# Side-chain swaps in a minibinder against DNA-damage-inducible protein D

The target is DNA-damage-inducible protein D from the Terrabacteria group, possibly just one domain of it. The site is mostly helical and mixes nonpolar patches with polar and charged side chains.

Target sequence: MRKGLYGGLGVKQIHERKGLKKNQQILDHMGSTELAANLFRATQTEEKLNRENIQGKENAGRTHYEVGAKVRQTIADFWGTMPENLPTPDKSVKQIEKEEKKRIGRGSSKPFS

Starting minibinder, 67 residues: QHFLFQPRTPADRRRRRRWHRLIRRALREHPALAAQFRAKARARGASPEDVALDYALAFLKLMGGLQ

Backbone model:
């Protein structure tokens, strides 16, 4: 089994590296480059699954890791930053939404209705 | 049409909207990838964001589930 896109790190290790609290989700705390790497791995995996008629959950999972390892090597060959070393955004998408709602709501203070 | 994440509650729908915004930003910054997901979206009759979200969640689920 190859190490995959994150070089063998699992969800727990990625969560810890991003400094996330128990209720915070990894997807909400990915920057654009990290998300793009994950999406590219996924598209290439799908193409491989279809091309080779790979079926079954376990086989699909193994294929995701195999393709992930190749994507990781490609990043390394081009002097890129590994996904686990990319900076975690200062604000989650959830926090950005909250701040946008506050600006639209004009400080959250209610006038007399 | 059939996606791993099927929002069932208002909170689920808010979460999908947040994830769509993240995906749109990533695709905007990576045009070649965006082109792939536009093509997949056309083939499935869905938005590029929904298709991309399905791909992202499938891998996270494989790695240990969604948080």
């Amino acid at each position: 089994m190859r190490k995959g896109l994150y070089g063998g790190l699992g969800v727990k290790q990625i969560h810890e590296r991003k400094g996330l609290k128990k209720n915070q989700q990894i997807l909400d705390h990915m920057g654009s480059t990290e998300l793009a790497a994950n999406l590219f791995r996924a598209t290439q995996t799908e193409e491989k699954l279809n091309r080779e008629n790979i079926q079954g959950k376990e086989n699909a999972g193994r294929t995701h890791y195999e393709v992930g390892a190749k994507v990781r090597q490609t990043i390394a060959d081009f002097w890129g930053t590994m996904p686990e070393n990319l900076p975690t955004p200062d604000k989650s998408v959830k926090q950005i939404e909250k701040e946008e709602k506050k600006r639209i709501g004009r400080g959250s203070s209610k006038p007399f209705s | 049409q059939h996606f791993l994440f099927q929002p069932r509650t208002p909170a689920d729908r808010r979460r999908r909207r947040r994830w769509h915004r993240l995906i749109r930003r990533a695709l905007r910054e990576h045009p070649a990838l965006a082109a792939q997901f536009r093509a997949k979206a056309r083939a499935r009759g869905a938005s590029p964001e929904d298709v991309a979200l399905d791909y992202a969640l499938a891998f996270l689920k494989l790695m240990g589930g969604l948080q």

The binder's helix 1 lies against target Gln25, Leu27, Asp28, Ser32 and Leu35. Helix 2 covers target Ala36, Leu39, Phe40, Thr43 and Glu46, while helix 3 reaches target Tyr6, Val11, Arg41, His64 and Tyr65.

All structures and effects on binding here are computed predictions, not measurements. Each trial is compared with the working design, the best so far, and its swaps carry forward only if it comes out ahead.

## Trial 1: L22V, Q36Y, K40Y

Binder Leu22 in helix 1 grazes target Leu27, Met30 and Leu35. In helix 2, Gln36 hydrogen-bonds to target Thr43, and Lys40 rests on that threonine while forming a salt bridge with target Glu46.

Predicted affinity is far lower, and no reliable pose emerges. Trading two polar links for bulky rings is a plausible cause, though L22V may contribute.

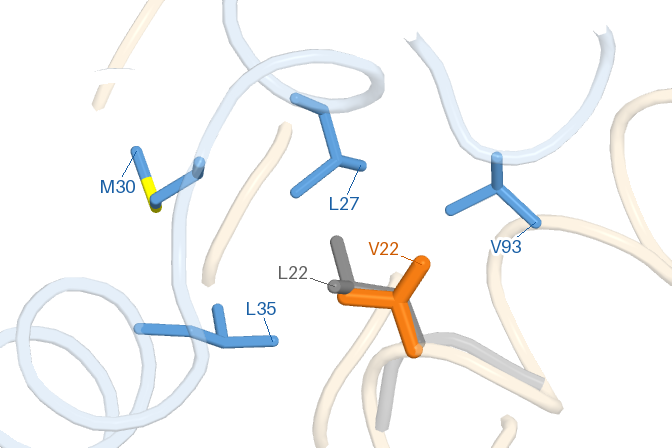
L22V beside target Leu27, Met30 and Leu35, with the old side chain gray, the new one orange and target residues blue. Each close-up shows one of several predicted models, with close polar atoms joined by dashes; the text follows the consensus of the predictions, so the two can differ.

## Trial 2: E29R, Q36R

Arginines replace two hydrogen-bonding binder residues: Glu29 in helix 1, paired with target Ser32, and Gln36 in helix 2, paired with target Thr43.

The pair is predicted to weaken binding. The binder shifts, with Arg29 forming a salt bridge to target Glu46 and Arg36 brushing target Leu27 and Asp28. The new bridge probably cannot repay the losses, as binder Arg18 parts from target Asp28 and binder Leu62 from target Tyr65.

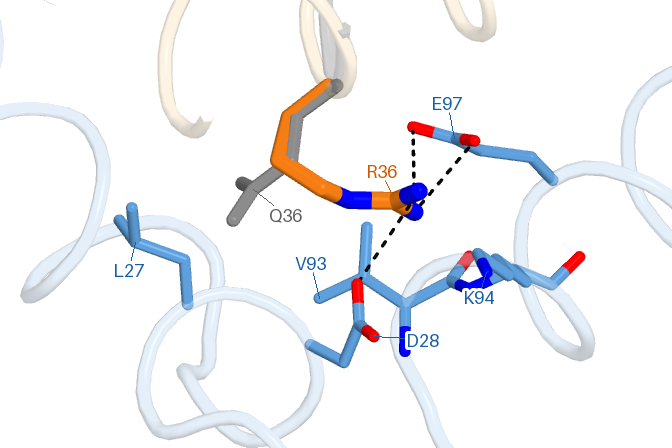
Q36R near target Leu27 and Asp28, with the old binder laid onto the new pose.

## Trial 3: H30Y, F59L

Binder His30, in the loop after helix 1, sits against target Ala36. Phe59 in helix 3 leans on target Arg41.

The variant comes out ahead in the prediction and becomes the working design. Tyr30 keeps the alanine contact and adds packing and a hydrogen bond with target Thr33. Leu59 touches target Asn38 and Arg41. Tyrosine's longer reach or leucine's smaller bulk could explain the gain.

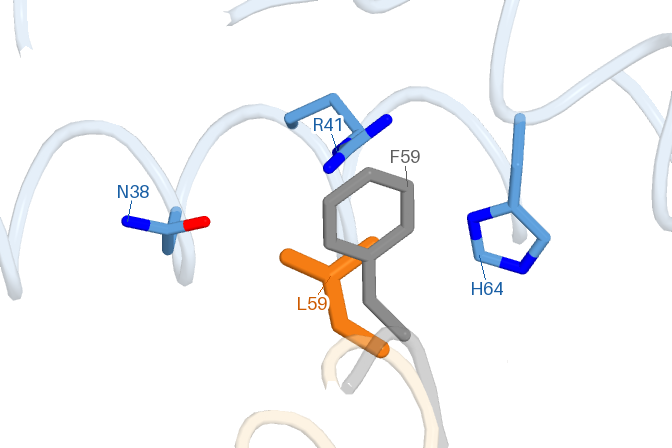
F59L among target Asn38, Arg41 and His64.

## Trial 4: L22K, L27E, E29K

All three swaps fall in helix 1, where binder Leu22 now touches target Asp28, binder Leu27 skims target Leu39, and Glu29 hydrogen-bonds to target Ser32.

They are expected to hurt badly, leaving the binder's placement uncertain. Replacing two leucines with charges may disrupt nonpolar packing within the binder or at the interface.

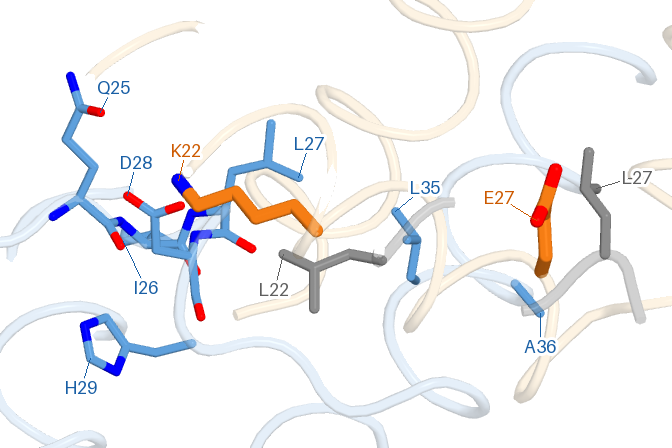
L22K and L27E laid onto the earlier pose, near target Asp28, Leu35 and Ala36.

## Trial 5: A26V, L59F

Binder Ala26 in helix 1 nestles against target Ser32 and Leu35, while Leu59 meets target Asn38 and Arg41.

Predicted affinity is lower. Val26 adds target Ala36 and Phe59 keeps leucine's partners, but binder Tyr30 loses target Thr33 and binder Ala52 loses target Leu39. Extra bulk at either position may nudge those contacts apart.

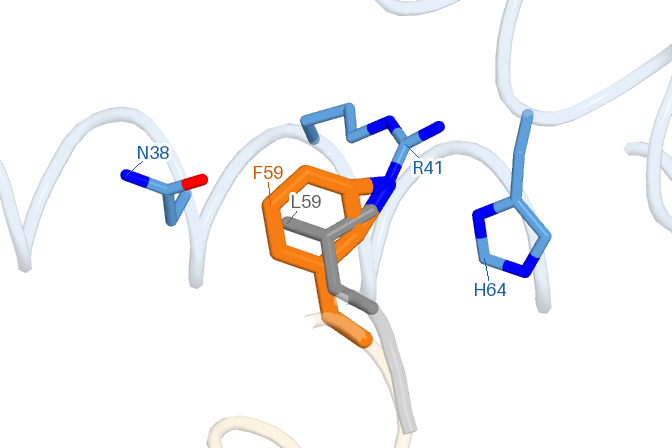
L59F beside target Asn38, Arg41 and His64.

## Trial 6: W19Y, Q36R, L59M

Binder Trp19 in helix 1 covers target Gln25, Leu27 and Asp28, hydrogen-bonding to the last. Gln36 bonds to target Thr43, and Leu59 touches target Asn38 and Arg41.

This set falls far behind in the prediction. Tyr19 loses target Gln25 and the hydrogen bond, Arg36 makes only glancing contacts, and Met59 keeps just target Arg41. Losing hydrogen bonds on two helices is the likely cost.

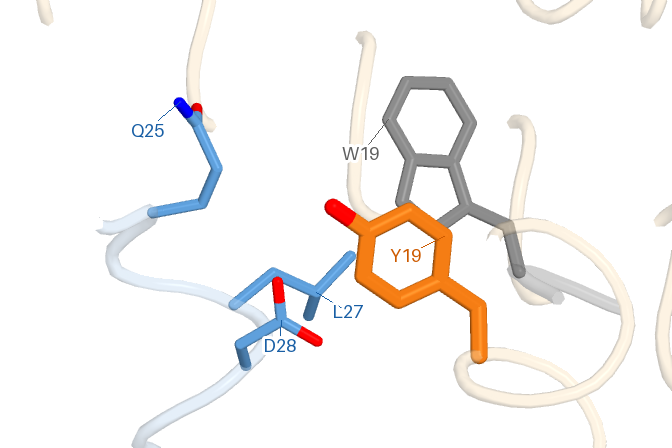
W19Y against target Gln25, Leu27 and Asp28.

## Trial 7: L22I, A52N

Binder Leu22 rests on target Asp28, and Ala52 in helix 3 on target Leu39.

The swaps are predicted to weaken binding sharply, with no dependable pose to inspect. Asparagine may be too large or polar beside the target leucine, and isoleucine's branching near the backbone may fit poorly.

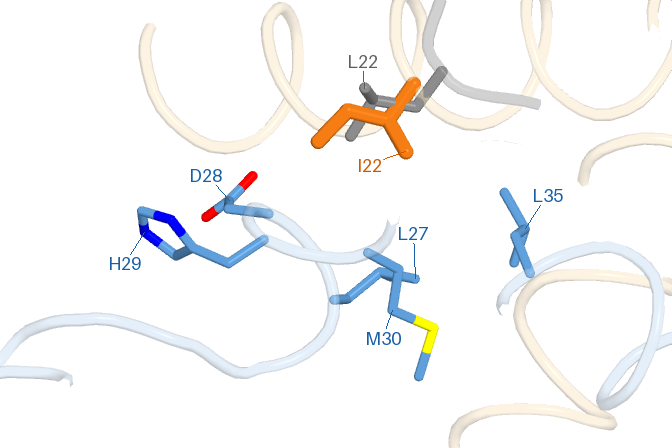
L22I laid onto the earlier pose, near target Leu27, Asp28 and Leu35.

## Trial 8: L59F, G64L

In the binder's helix 3, Leu59 contacts target Asn38 and Arg41, and Gly64 only just reaches target Val11.

The combination is expected to hurt. Phe59 spreads over target Arg41, Ala42, Thr45 and His64, and Leu64 settles on target Val11, so the contacts do not explain the decline. Phe59, shared with trial 5, is a reasonable suspect.

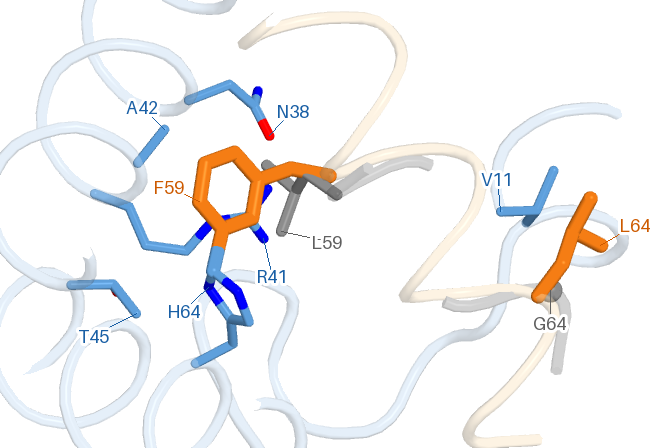
L59F and G64L with target Val11, Arg41, Ala42, Thr45 and His64.

## Trial 9: A52I, M63V

Also in helix 3, binder Ala52 touches target Leu39, and Met63 lies against target Tyr6.

Predicted affinity is much lower, and the complex cannot be modelled with confidence. Isoleucine may crowd position 52, as asparagine may in trial 7, while valine lacks methionine's reach. Neither effect is isolated.

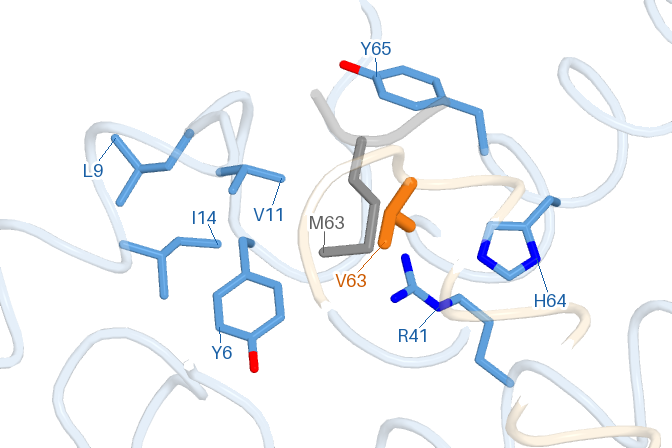
M63V near target Tyr6, Val11 and Ile14.

## Trial 10: A26Y, E29L

Binder Ala26 faces target Ser32 and Leu35, and Glu29 hydrogen-bonds to the same serine.

The variant comes out far behind in the prediction and has no trustworthy pose. Tyrosine probably overfills alanine's space, and leucine's side chain cannot hydrogen-bond.

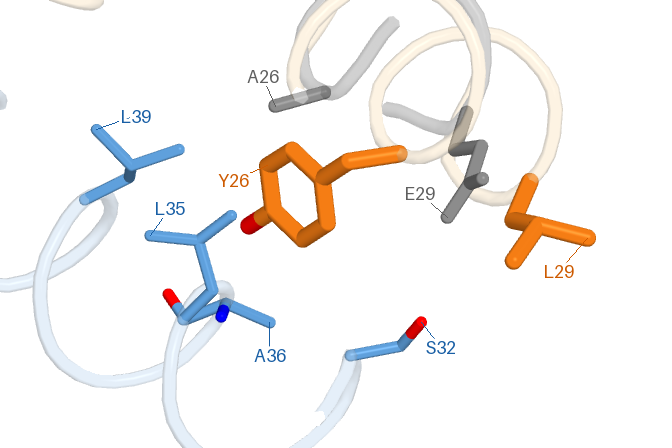
A26Y and E29L by target Ser32, Leu35 and Ala36.

## Trial 11: L33V, L59Q

Binder Leu33 in helix 2 spans target Ala36, Leu39 and Phe40. Leu59 lies against the polar target residues Asn38 and Arg41.

Predicted affinity is higher, and both swaps enter the working design. Val33 keeps only target Phe40, while Gln59 hydrogen-bonds to target Arg41 and His64 and touches target Ala42. Binder Gln36 also gains packing against target Thr43. An amide seems well suited to the polar surroundings of position 59, though valine may share the credit.

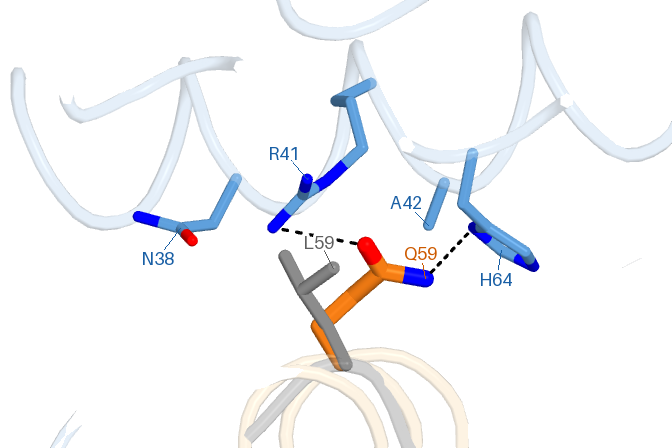
L59Q among target Asn38, Arg41, Ala42 and His64.

## Trial 12: A34G, Q59L

Binder Ala34 in helix 2 has no lasting target contact, whereas Gln59 bonds to target Arg41 and His64.

These swaps are expected to hurt greatly. The pose moves, Leu59 meets target Asn38 and Arg41 without hydrogen bonds, and binder Gln36 loses its packing on target Thr43. The missing bonds probably matter, and flexible glycine may also loosen helix 2.

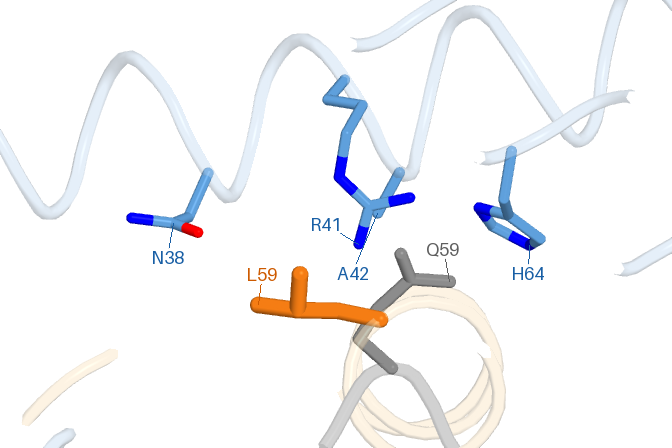
Q59L with target Asn38, Arg41, Ala42 and His64.

## Trial 13: A26L, Y30W

Binder Ala26 adjoins target Ser32 and Leu35. Tyr30 covers target Thr33 and Ala36, hydrogen-bonding to the threonine.

Binding is predicted to weaken severely, and no convincing pose is found. Two larger neighbors may crowd this stretch, and tryptophan lacks tyrosine's hydroxyl.

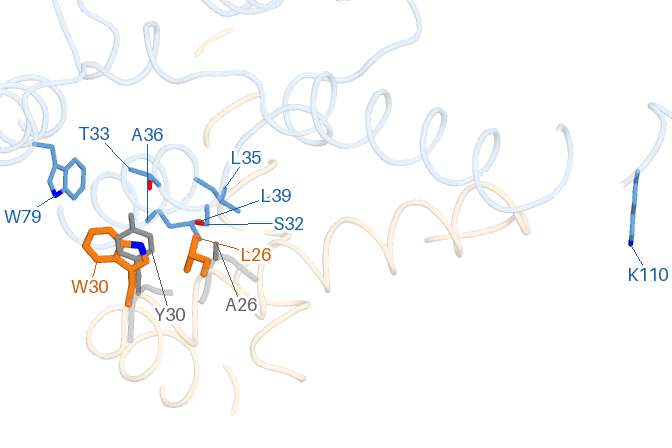
Y30W and A26L near target Ser32, Thr33, Leu35 and Ala36.

## Trial 14: R15K, K61I

Binder Arg15 in helix 1 brushes target Gln25, and Lys61 in helix 3 has no consistent target partner.

Predicted affinity is about the same, so the working design stands. Lys15 makes the same faint contact and Ile61 gains none, suggesting that both are peripheral in this pose.

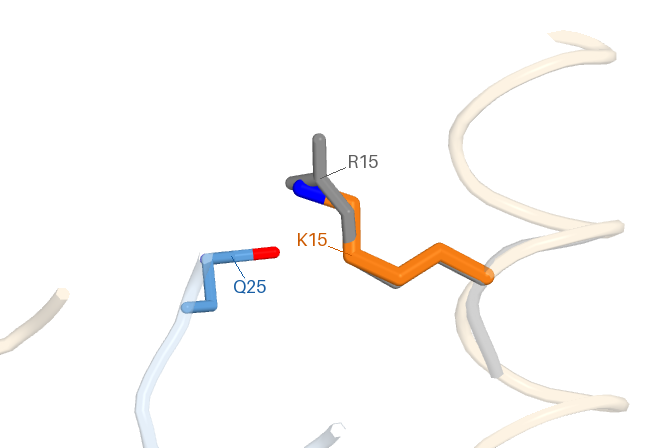
R15K beside target Gln25, with the old binder laid onto the new pose.

## Trial 15: E29H, L57F, L66N

Binder Glu29 now only grazes target Ser32. In helix 3, Leu57 skims target Leu27, and Leu66 rests on target Tyr65.

The set comes out far behind in the prediction. Phe57 engages target Leu27 more fully, but His29 and Asn66 have no steady partners. Losing leucine's nonpolar contact with the target's aromatic ring may outweigh the packing gained elsewhere.

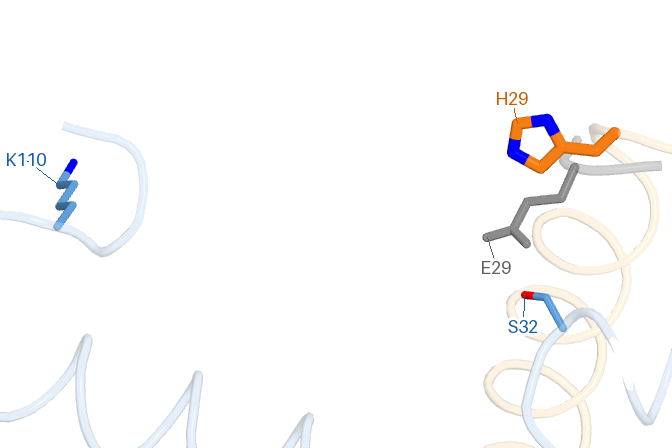
E29H with target Ser32 and Lys110.

## Trial 16: R25S, Y30M, F37Y

Binder Arg25 in helix 1 lightly touches target Ser32, Tyr30 bonds to target Thr33, and Phe37 in helix 2 covers target Leu39 and Thr43.

Predicted affinity is lower. Ser25 remains marginal, and Tyr37 adds a hydrogen bond to the backbone of target Leu39. Met30 trades target Thr33 for Phe40, and binder Gln59 loses its bond to target His64. The lost hydrogen bonds plausibly outweigh the new one.

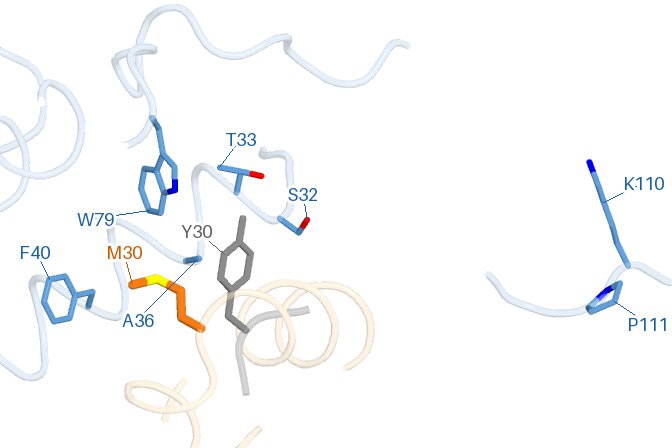
Y30M near target Thr33, Ala36 and Phe40.

## Trial 17: I23L, E29R, Q59M

In helix 1, binder Ile23 just reaches target Leu35, and Glu29 brushes target Ser32. Gln59 hydrogen-bonds to target Arg41 and His64.

Together the swaps are expected to hurt. Leu23 contacts target Leu35 and Leu39, Arg29 leans on target Ser32, and Met59 fits against target Arg41, Ala42 and His64 without hydrogen bonds. Added packing apparently cannot replace glutamine's polar links, although Arg29 may also carry a cost.

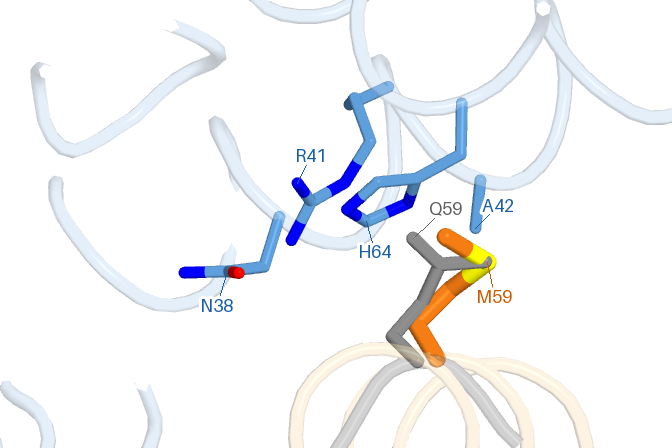
Q59M among target Arg41, Ala42 and His64.

## Trial 18: R15K, A26V, G64A

Binder Arg15 and Gly64 make faint contact with target Gln25 and Val11, respectively. Ala26 sits on target Ser32 and Leu35.

The swaps are predicted to strengthen binding, and all three join the working design. Lys15 hydrogen-bonds to target Gln25, Val26 adds target Ala36, and Ala64 rests on target Val11. Binder Leu22, Arg25 and Glu29 also engage target Ser32.

Small increases in size probably fill gaps without crowding. No swap earns sole credit, since R15K is part of a tie in trial 14 and A26V part of a decline in trial 5.

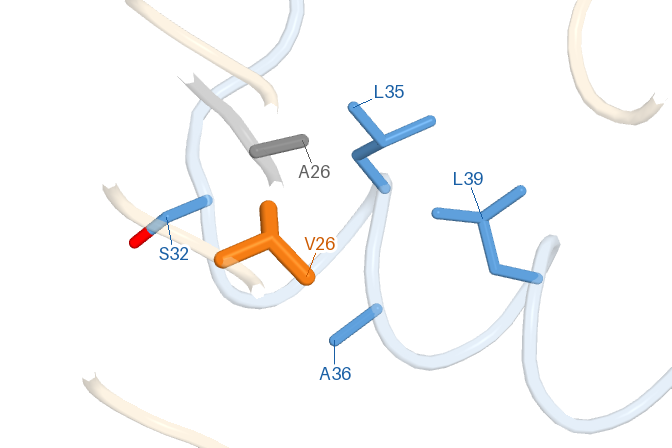
A26V against target Ser32, Leu35 and Ala36.

## Trial 19: R18E, L66S

Binder Arg18 in helix 1 forms a salt bridge with target Asp28 and lies along target Val93, Lys94 and Glu97. Leu66 covers target His64 and Tyr65. Each also takes part in a backbone hydrogen bond.

The variant comes out behind in the prediction. Neither Glu18 nor Ser66 holds a target contact, though binder Lys15 picks up a bridge to target Asp28. Glutamate is probably repelled by the acidic patch, and serine offers little nonpolar surface.

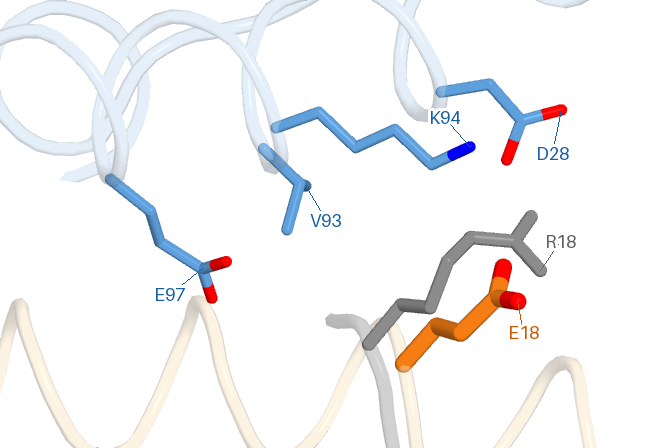
R18E near target Asp28, Val93, Lys94 and Glu97.

## The final design

The best design is that of trial 18, carrying R15K, A26V, H30Y, L33V, F59Q and G64A. Its predicted affinity is far higher than the starting design's, and its interface is modelled with confidence.

Final sequence: QHFLFQPRTPADRRKRRRWHRLIRRVLREYPAVAAQFRAKARARGASPEDVALDYALAQLKLMAGLQ

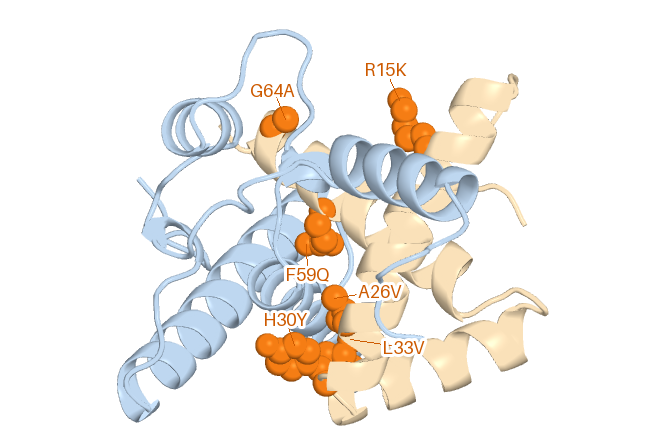
The final complex, with the target pale blue, the binder pale orange and the changed side chains as orange spheres.

## What this target wants from a binder

Because the swaps come in groups, preferences at single positions are inferences. On binder helix 1, the predictions favor Arg18 and Trp19 around target Asp28, one supplying positive charge and the other a broad ring that donates a hydrogen bond. Binder Arg21 adds a salt bridge to target Glu100. Near target Ser32, Thr33 and Leu35, the favored binder residues are leucine at 22, a small nonpolar side chain at 26 and a hydrogen-bonding tyrosine at 30.

On helix 2, the predictions favor nonpolar Val33 and Phe37 over the patch at target Leu39 and Phe40, with Gln36 and Lys40 facing target Thr43 and Glu46. On helix 3, Tyr55 bonds to target Glu46, and an amide is preferred at 59 beside target Arg41. Nonpolar binder Met63, Ala64 and Leu66 cover target Tyr6, Val11, His64 and Tyr65.

The predictions disfavor combinations that put large side chains at binder position 26, enlarge 52, charge the helix 1 leucines, reverse the charge at 18 or make 66 polar. They also discourage giving up well-placed hydrogen bonds for extra packing.